Q: What surface does this antibody Fv cover on its target, the sulfur carrier protein ThiS from Anaerovibrio?

The target sequence is: MEGCAVIINGVQEAAEGKSVAQVLQEKGIDLSNVAVERNGEIVPKRQYDSVILTAEDRLEIVSFVGGG

The starting Fv is: VH: EVQLVESGGGLVQPGGSLRLSCAASGFTLSNFKMNWVRQAPGKGLEWVGQIGYEVLGGTTHYAESVKGRFTISRDDSKNSLYLQMNSLKTEDTAVYYCARLFGSGPGSGYWGQGTTVTVSS VL: DIVMTQTPLSLSVTPGQPASISCKSSQSVKDKYGYTVLNWVLQKPGQSPQRLIYEVSKRDSGVPDRFSGSGSGTDFTLKISRVEAEDVGVYYCMQLGDISTFGQGTKLEIK

Here is the predicted structure of the unmutated complex.
């Protein structure tokens, strides 16, 4: 939906109604090497498909580099 | 219902050690940064330290007044937070609170009831 | 460390009258994305602290609309439009970050 913004790593994006998993996939981010914080709370990986973003949600995506 | 319950406070001599525990219930501790805050008798609130998410390495930060003497740890499998206090001083006498300080949205911030630490000879 | 300075440190207010508490920070209280992480906390007599306002101006659950927060940069204000007896206690501003700090507290009393 146009004009409904989610804030991802400080940048407004049109992501309302998408799951966390959809946002990561659209950004080409490897789900196995990431942590996602939403509104001051970690989103567990098992919930990436079920957590649906709403307007003014604040998402911080942290990617890990190297061996895990 | 969200609850944070501190325990382990007591009387200790200067130079001694004490370990405080905080049992969390009603939420998954591993999803949150956690803090210790203290309040000396008749004084204001003083932030003691923070431990970050285990998934991001569990990074700790401390107030200068306790750095090198206090260590925060977490055991997310037990939904518990700990404060190890070493080389205690009389100025460490306070009520110690564990707290979930971060959180966007109504009803996302919580404080425990506190546990009292008295450091005196 | 960011120093948070509250004024006044004590207020005595007639019931029904407004109250205003200032909180000034020694530097900007923004996170790395530019969000202001400034909260107001109330400790009523004999109780644990409780959050009143988060993110400068957002009221926490159960907080009456007579409480309002405002400010930006380094200057922040908590206002109570009509003080009631249940509002007595000590009010703290705090900034949150990797290192968090509290103001000195403002004691509100009813006269």
């Amino acid at each position: 939906m146009e004009g409904c913004a989610v804030i991802i790593n400080g940048v407004q994006e049109a992501a309302e109604g998408k799951s966390v998993a959809q946002v990561l996939q659209e950004k080409g981010i490897d789900l196995s090497n990431v942590a996602v914080e939403r509104n001051g709370e970690i989103v567990p990986k098992r919930q990436y498909d079920s957590v649906i973003l709403t307007a003014e949600d604040r998402l911080e995506i942290v990617s890990f580099v190297g061996g895990g | 219902e969200v609850q944070l319950v501190e325990s382990g406070g007591g009387l200790v001599q200067p130079g001694g050690s004490l370990r405080l525990s905080c049992a969390a219930s009603g939420f998954t501790l591993s999803n949150f940064k956690m803090n210790w805050v203290r309040q000396a008798p008749g004084k204001g609130l003083e932030w003691v330290g923070q431990i970050g998410y285990e998934v991001l390495g569990g990074t700790t930060h401390y107030a200068e007044s306790v750095k090198g003497r206090f260590t925060i740890s977490r055991d997310d499998s037990k939904n518990s937070l700990y404060l190890q206090m070493n080389s205690l001083k009389t100025e460490d006498t306070a009520v110690y609170y564990c707290a979930r300080l971060f959180g966007s949205g109504p009803g996302s911030g919580y404080w425990g009831q506190g546990t009292t630490v008295t450091v005196s000879s | 460390d960011i120093v948070m300075t509250q004024t006044p440190l004590s207020l005595s207010v007639t019931p029904g009258q407004p109250a205003s508490i200032s909180c000034k920070s020694s530097q900007s209280v923004k996170d790395k994305y530019g969000y202001t992480v400034l909260n107001w906390v109330l400790q009523k007599p004999g109780q644990s602290p409780q959050r009143l306002i988060y993110e400068v101006s957002k009221r926490d659950s159960g907080v009456p609309d007579r409480f309002s927060g405002s400010g930006s940069g380094t200057d922040f204000t908590l206002k109570i439009s009509r003080v009631e007896a249940e509002d007595v206690g000590v009010y703290y501003c705090m900034q949150l970050g990797d290192i968090s700090t509290f103001g000195q507290g403002t004691k509100l009393e009813i006269k």

A: It covers several strands and their adjoining loops. The heavy chain (HC) lies over the stretch from A35 to I42 and reaches V62 and F64, while the light chain (LC) meets I7, N9, G10, R58 and E60. Binder residues carry HC or LC, target residues go unprefixed, and numbering runs sequentially along each chain. All structures and outcomes here are computed predictions, untested by experiment.

Q: HC L56 rests on A35, V62 and F64. LC Y33 hydrogen-bonds to N9 and touches G10 and E60. What does HC L56I + LC Y33P do?

A: It ranks worse than the start, which remains the current lead. HC I56 loses A35, LC P33 only grazes G10 and V11, and the salt bridge from LC K32 to E60 disappears. Proline cannot donate a hydrogen bond and may reshape CDR-L1, though either swap could contribute.

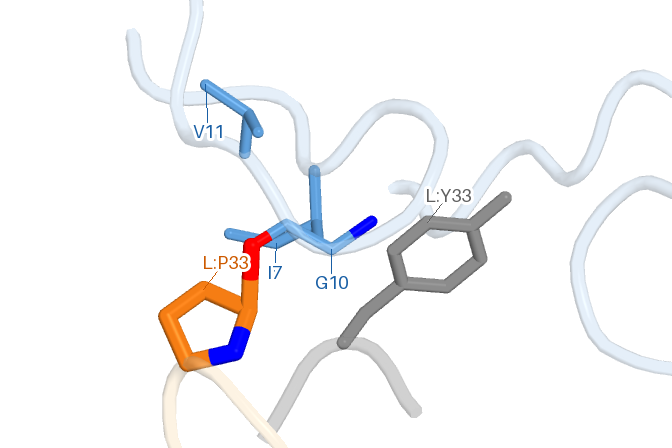
LC Y33P near G10, V11 and I7, with the old binder laid onto the new pose, the old side chain gray, the new one orange and target residues blue. Only one of the repeated predictions is pictured each time, with dashes for its possible hydrogen bonds; the discussion ignores those that don't recur across predictions.

Q: In CDR-H2, HC V55 touches A35 and I42, beside HC L56 on its hydrophobic patch. How about HC V55M + HC L56V?

A: That is a large predicted loss. The mutant has no reliable placement on the target, so contacts cannot explain it. Possibly valine is too short to cover the patch as leucine does.

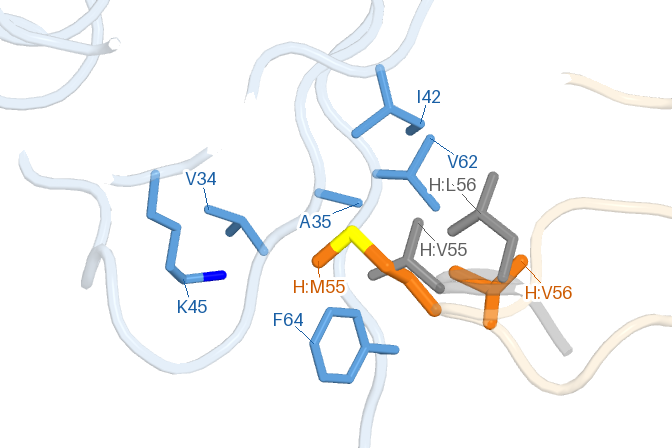
HC V55M + HC L56V with V34, A35, I42, K45, V62 and F64.

Q: In CDR-H1, HC N31 and HC F32 both lean on E41, and HC N31 shares a backbone hydrogen bond with I42. What about HC N31H + HC F32D?

A: Predicted binding is far weaker, and the pose becomes uncertain. Replacing an aromatic ring with an acid beside the acidic E41 may cause repulsion, but the two swaps are not separated.

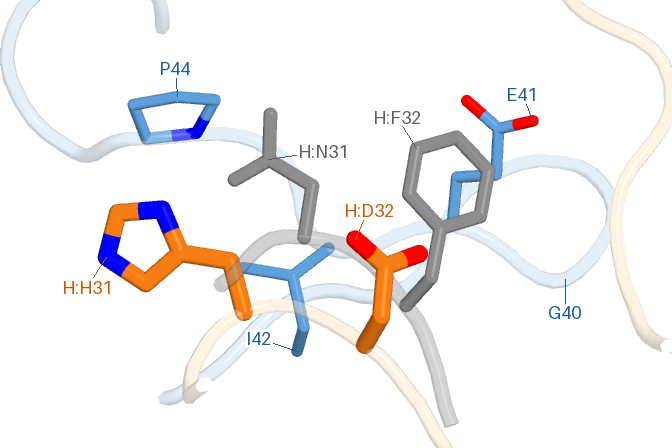
HC N31H + HC F32D with G40, E41, I42 and P44.

Q: HC S104, in CDR-H3, lies against N39 and bonds to it backbone to backbone. With HC L56 on A35, V62 and F64, how does HC L56I + HC S104T fare?

A: It ranks worse. HC I56 loses F64, HC T104 keeps only the backbone bond, and the LC K32 salt bridge to E60 goes. Isoleucine branches closer to the backbone than leucine, which may fit this patch less well.

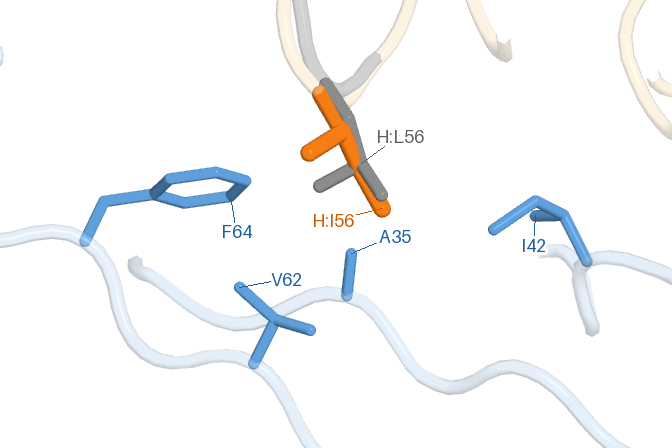
HC L56I with A35, I42, V62 and F64.

Q: In CDR-L1, LC D31 just brushes R58, while LC Y35 lies on I7 and R58. What happens with LC D31F + LC Y35T?

A: The pair is predicted to be very harmful, and no dependable pose emerges. It removes both a negative charge and a broad ring from around R58, and either might matter.

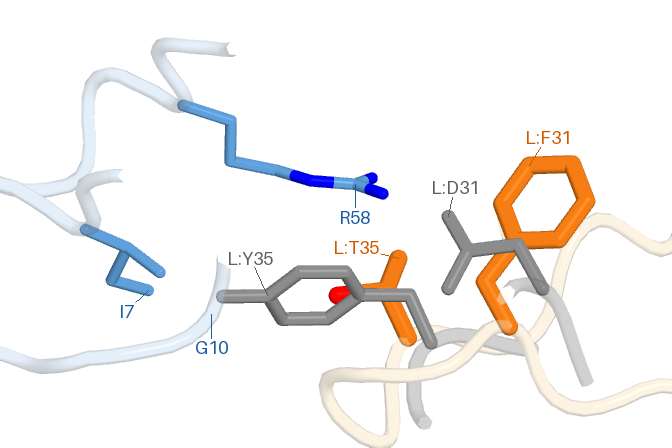
LC D31F + LC Y35T, laid onto the earlier pose, with I7, G10 and R58.

Q: HC Y53 touches E37 and I42 and hydrogen-bonds to E37 and the G40 backbone. HC G103 hardly reaches N39. And HC Y53K + HC G103H?

A: This ranks far worse, with too uncertain a pose to read contacts from. Lysine might seem a match for E37, but it gives up the flat ring, and histidine may not fit where glycine sits.

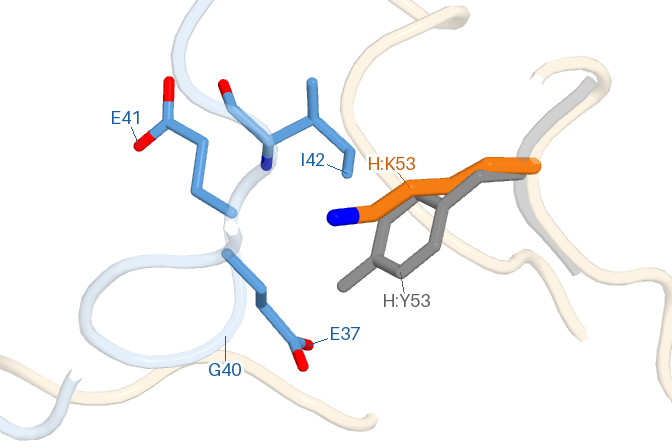
HC Y53K, laid onto the earlier pose, with E37, G40, E41 and I42.

Q: Take HC N31R + LC Y33H, where the asparagine meets E41 and I42, and the tyrosine meets N9, G10 and E60. What follows?

A: A predicted gain, and this mutant becomes the current lead. HC R31 keeps the backbone bond to I42, forms a salt bridge with E41 and reaches P44, although it nears the positive R46. LC H33 preserves the packing and hydrogen-bonds to E60 and the N9 backbone. Each swap gives a target acid a new polar interaction, so both may help.

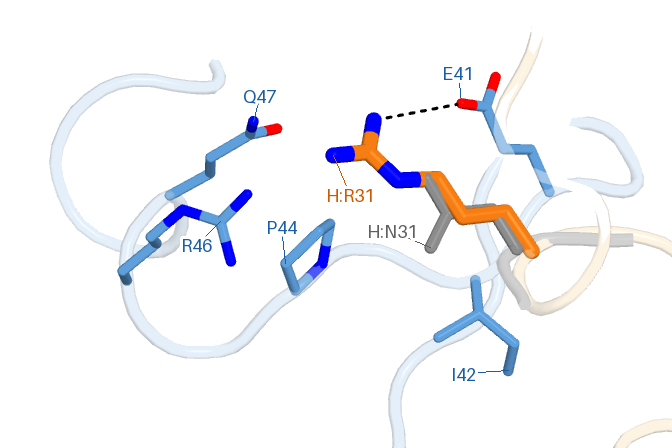
HC N31R with E41, I42, P44, R46 and Q47.

Q: On that lead, HC Y53 still bonds to E37 and G40, and HC S104 to N39. What does HC Y53H + HC S104T give?

A: Predicted binding is stronger, so both swaps are carried forward. HC H53 loses the hydrogen bond to E37 but keeps its packing and the G40 bond. HC T104 trades the backbone pairing for another hydrogen bond to N39 and touches R58. HC R31 and HC L56 gain contact with I42, and HC F32 with G40, so the smaller ring may let the loops settle closer. HC S104T also appears in a losing pair, and its own contribution is unclear.

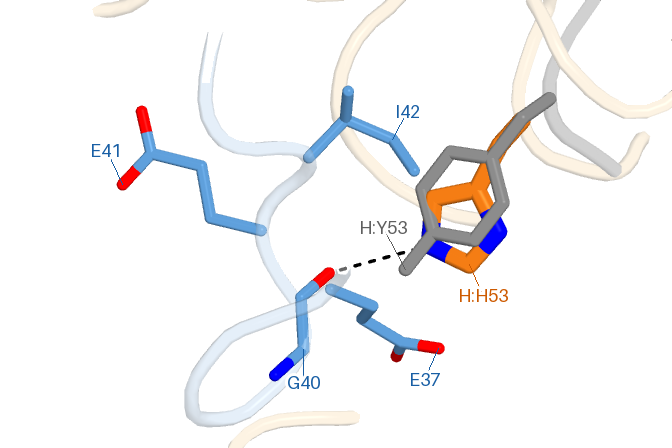
HC Y53H with E37, G40, E41 and I42.

Q: HC F32 now covers G40 and E41, and LC Y35 covers I7 and R58. How does HC F32Y + LC Y35R compare?

A: It ranks far below the current lead and cannot be placed with confidence. An arginine beside R58 plausibly repels it, though the added hydroxyl on HC Y32 could also be at fault.

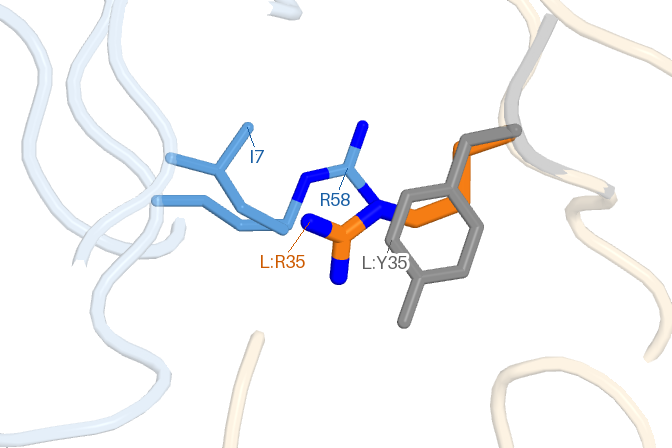
LC Y35R, laid onto the earlier pose, with I7 and R58.

Q: What about HC V55M + LC Y35W, replacing the valine on A35 and I42 and that same tyrosine on I7 and R58?

A: It is predicted to be harmless, ranking about the same, and the current lead stays. HC M55 adds F64 to the valine's contacts, and LC W35 keeps the tyrosine's. Both sites seem to accept a larger residue of similar character. That casts suspicion on HC L56V in the earlier methionine mutant, although the background differs.

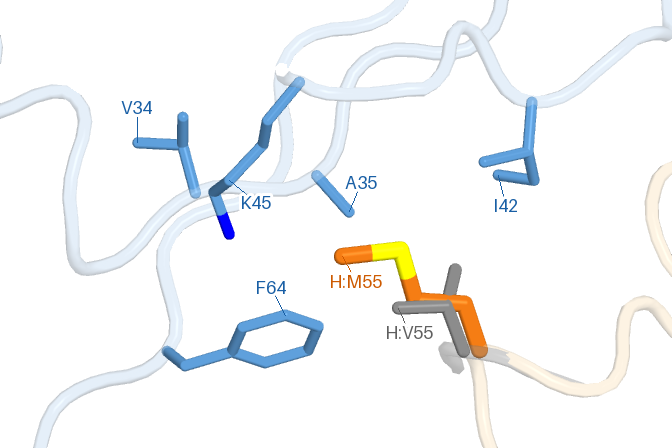
HC V55M with V34, A35, I42, K45 and F64.

Q: Neither HC G107 nor LC G97, each in its chain's third CDR, touches the target consistently. What comes of HC G107N + LC G97L?

A: The pair is predicted to be helpful and joins the current lead. HC N107 lies against N39 and hydrogen-bonds to its backbone, and HC T104 regains its backbone pairing there. Meanwhile HC V55 leaves A35, and LC H33 loses its N9 bond. A fuller grip on N39 is the likely benefit, but LC L97, still without steady contact, could help indirectly.

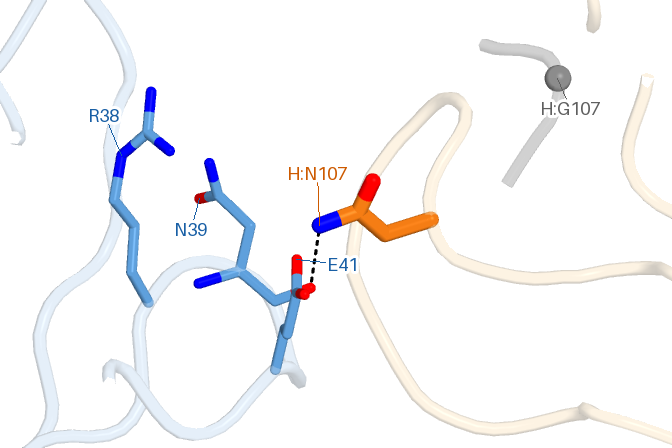
HC G107N with R38, N39 and E41, the old binder laid onto the new pose.

Q: In this lead, HC L56 rests on I42, V62 and F64, and LC Y35 on R58. How does HC L56I + LC Y35R rank?

A: Far worse. HC I56 loses V62, LC R35 puts its positive charge next to R58, and HC N107 comes away from N39. Repulsion and poorer hydrophobic fit probably combine, in keeping with the earlier mutants carrying either swap.

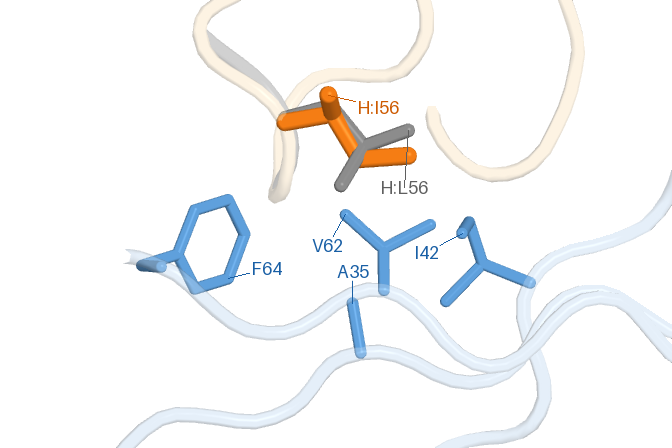
HC L56I with A35, I42, V62 and F64.

Q: HC R31 forms a salt bridge with E41 and touches I42 and P44, while HC G103 skims N39 and G40. What is the effect of HC R31K + HC G103I?

A: Predicted binding is much weaker. HC K31 keeps the packing and backbone bond but loses the salt bridge while staying near R46. HC I103 finds no stable contact, and HC T104 loses both hydrogen bonds to N39. Lysine may lack arginine's reach, and replacing glycine may distort CDR-H3.

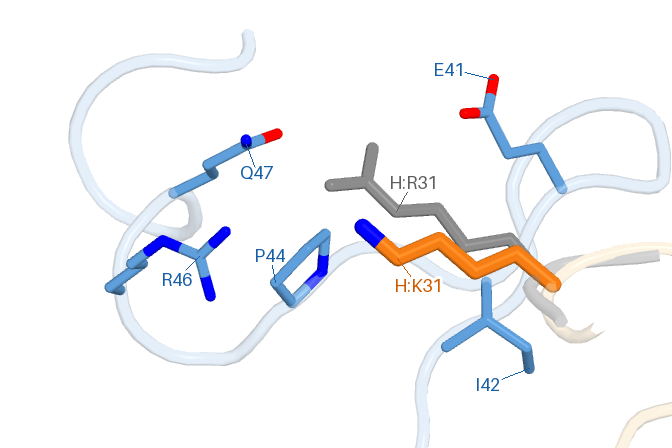
HC R31K with E41, I42, P44, R46 and Q47.

Q: HC F32 lies on G40 and E41, and HC H53 touches E37 and I42 while bonding to G40. What about HC F32G + HC H53F?

A: It is a predicted loss. HC G32 only brushes G40, and HC F53 packs in place without the hydrogen bond. HC R31 loses its hold on E41, although HC R100 gains a salt bridge there. The HC F32 ring may help position its neighbor, and a polar ring seems useful at HC position 53.

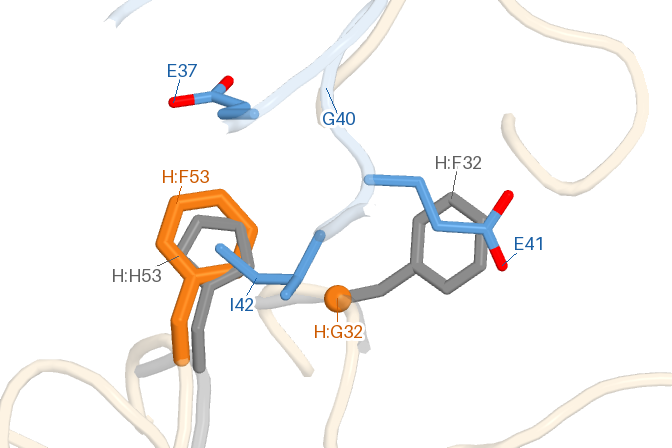
HC F32G + HC H53F with E37, G40, E41 and I42.

Q: LC Y35 rests against R58, and LC E55 in CDR-L2 forms a salt bridge with it. How does LC Y35L + LC E55K turn out?

A: It ranks far worse. LC L35 still touches R58, but LC K55 brings a like charge close to it. HC N107 loses N39 and HC F32 loses G40, and a new salt bridge from LC K58 to the target's E56 does not compensate. The charge reversal is the likelier cause, though it is not tested alone.

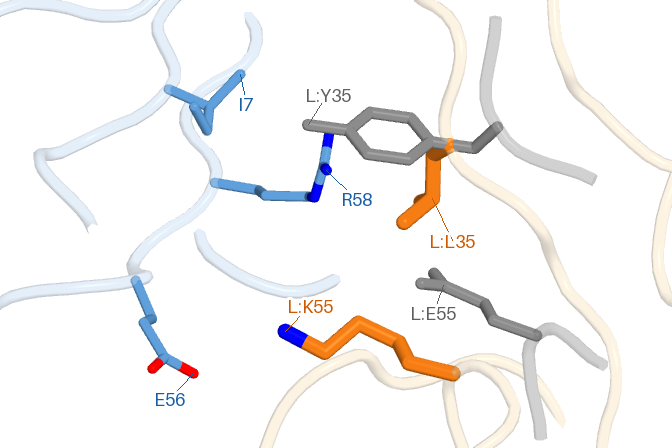
LC Y35L + LC E55K with I7, E56 and R58.

Q: Which design is best overall?

A: The lead carrying HC N31R + HC Y53H + HC S104T + HC G107N + LC Y33H + LC G97L. It ranks far better than the start, and its interface is predicted with confidence.

Its sequence is: VH: EVQLVESGGGLVQPGGSLRLSCAASGFTLSRFKMNWVRQAPGKGLEWVGQIGHEVLGGTTHYAESVKGRFTISRDDSKNSLYLQMNSLKTEDTAVYYCARLFGTGPNSGYWGQGTTVTVSS VL: DIVMTQTPLSLSVTPGQPASISCKSSQSVKDKHGYTVLNWVLQKPGQSPQRLIYEVSKRDSGVPDRFSGSGSGTDFTLKISRVEAEDVGVYYCMQLLDISTFGQGTKLEIK

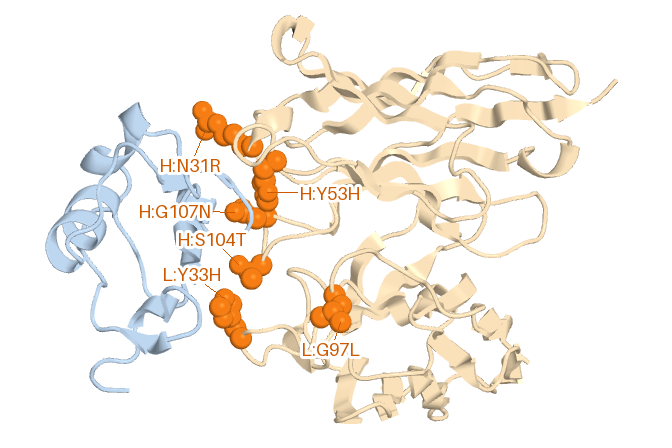
The whole final complex, with the target pale blue, the binder pale orange and side chains that differ from the start as orange spheres.

Q: What does this target want from a binder?

A: The predictions favor a close, polar grip on the loop from N39 to I42. That means HC R31 pairing with E41, the HC F32 ring over G40 and E41, a hydrogen-bonding ring such as HC H53 at G40, and HC T104 and HC N107 bonding to N39. The hydrophobic patch of I42, V62 and F64 is best served by HC L56, with valine or methionine at HC position 55. On the light chain side, they favor LC K32 and LC H33 against E60, and the acidic LC E55 plus tyrosine or tryptophan at LC position 35 against R58.

They disfavor added positive charge beside R58, an acid or glycine replacing HC F32, isoleucine or valine replacing HC L56, bulk at HC G103 and proline at LC position 33. Because the swaps come in pairs, each single-position preference remains an inference.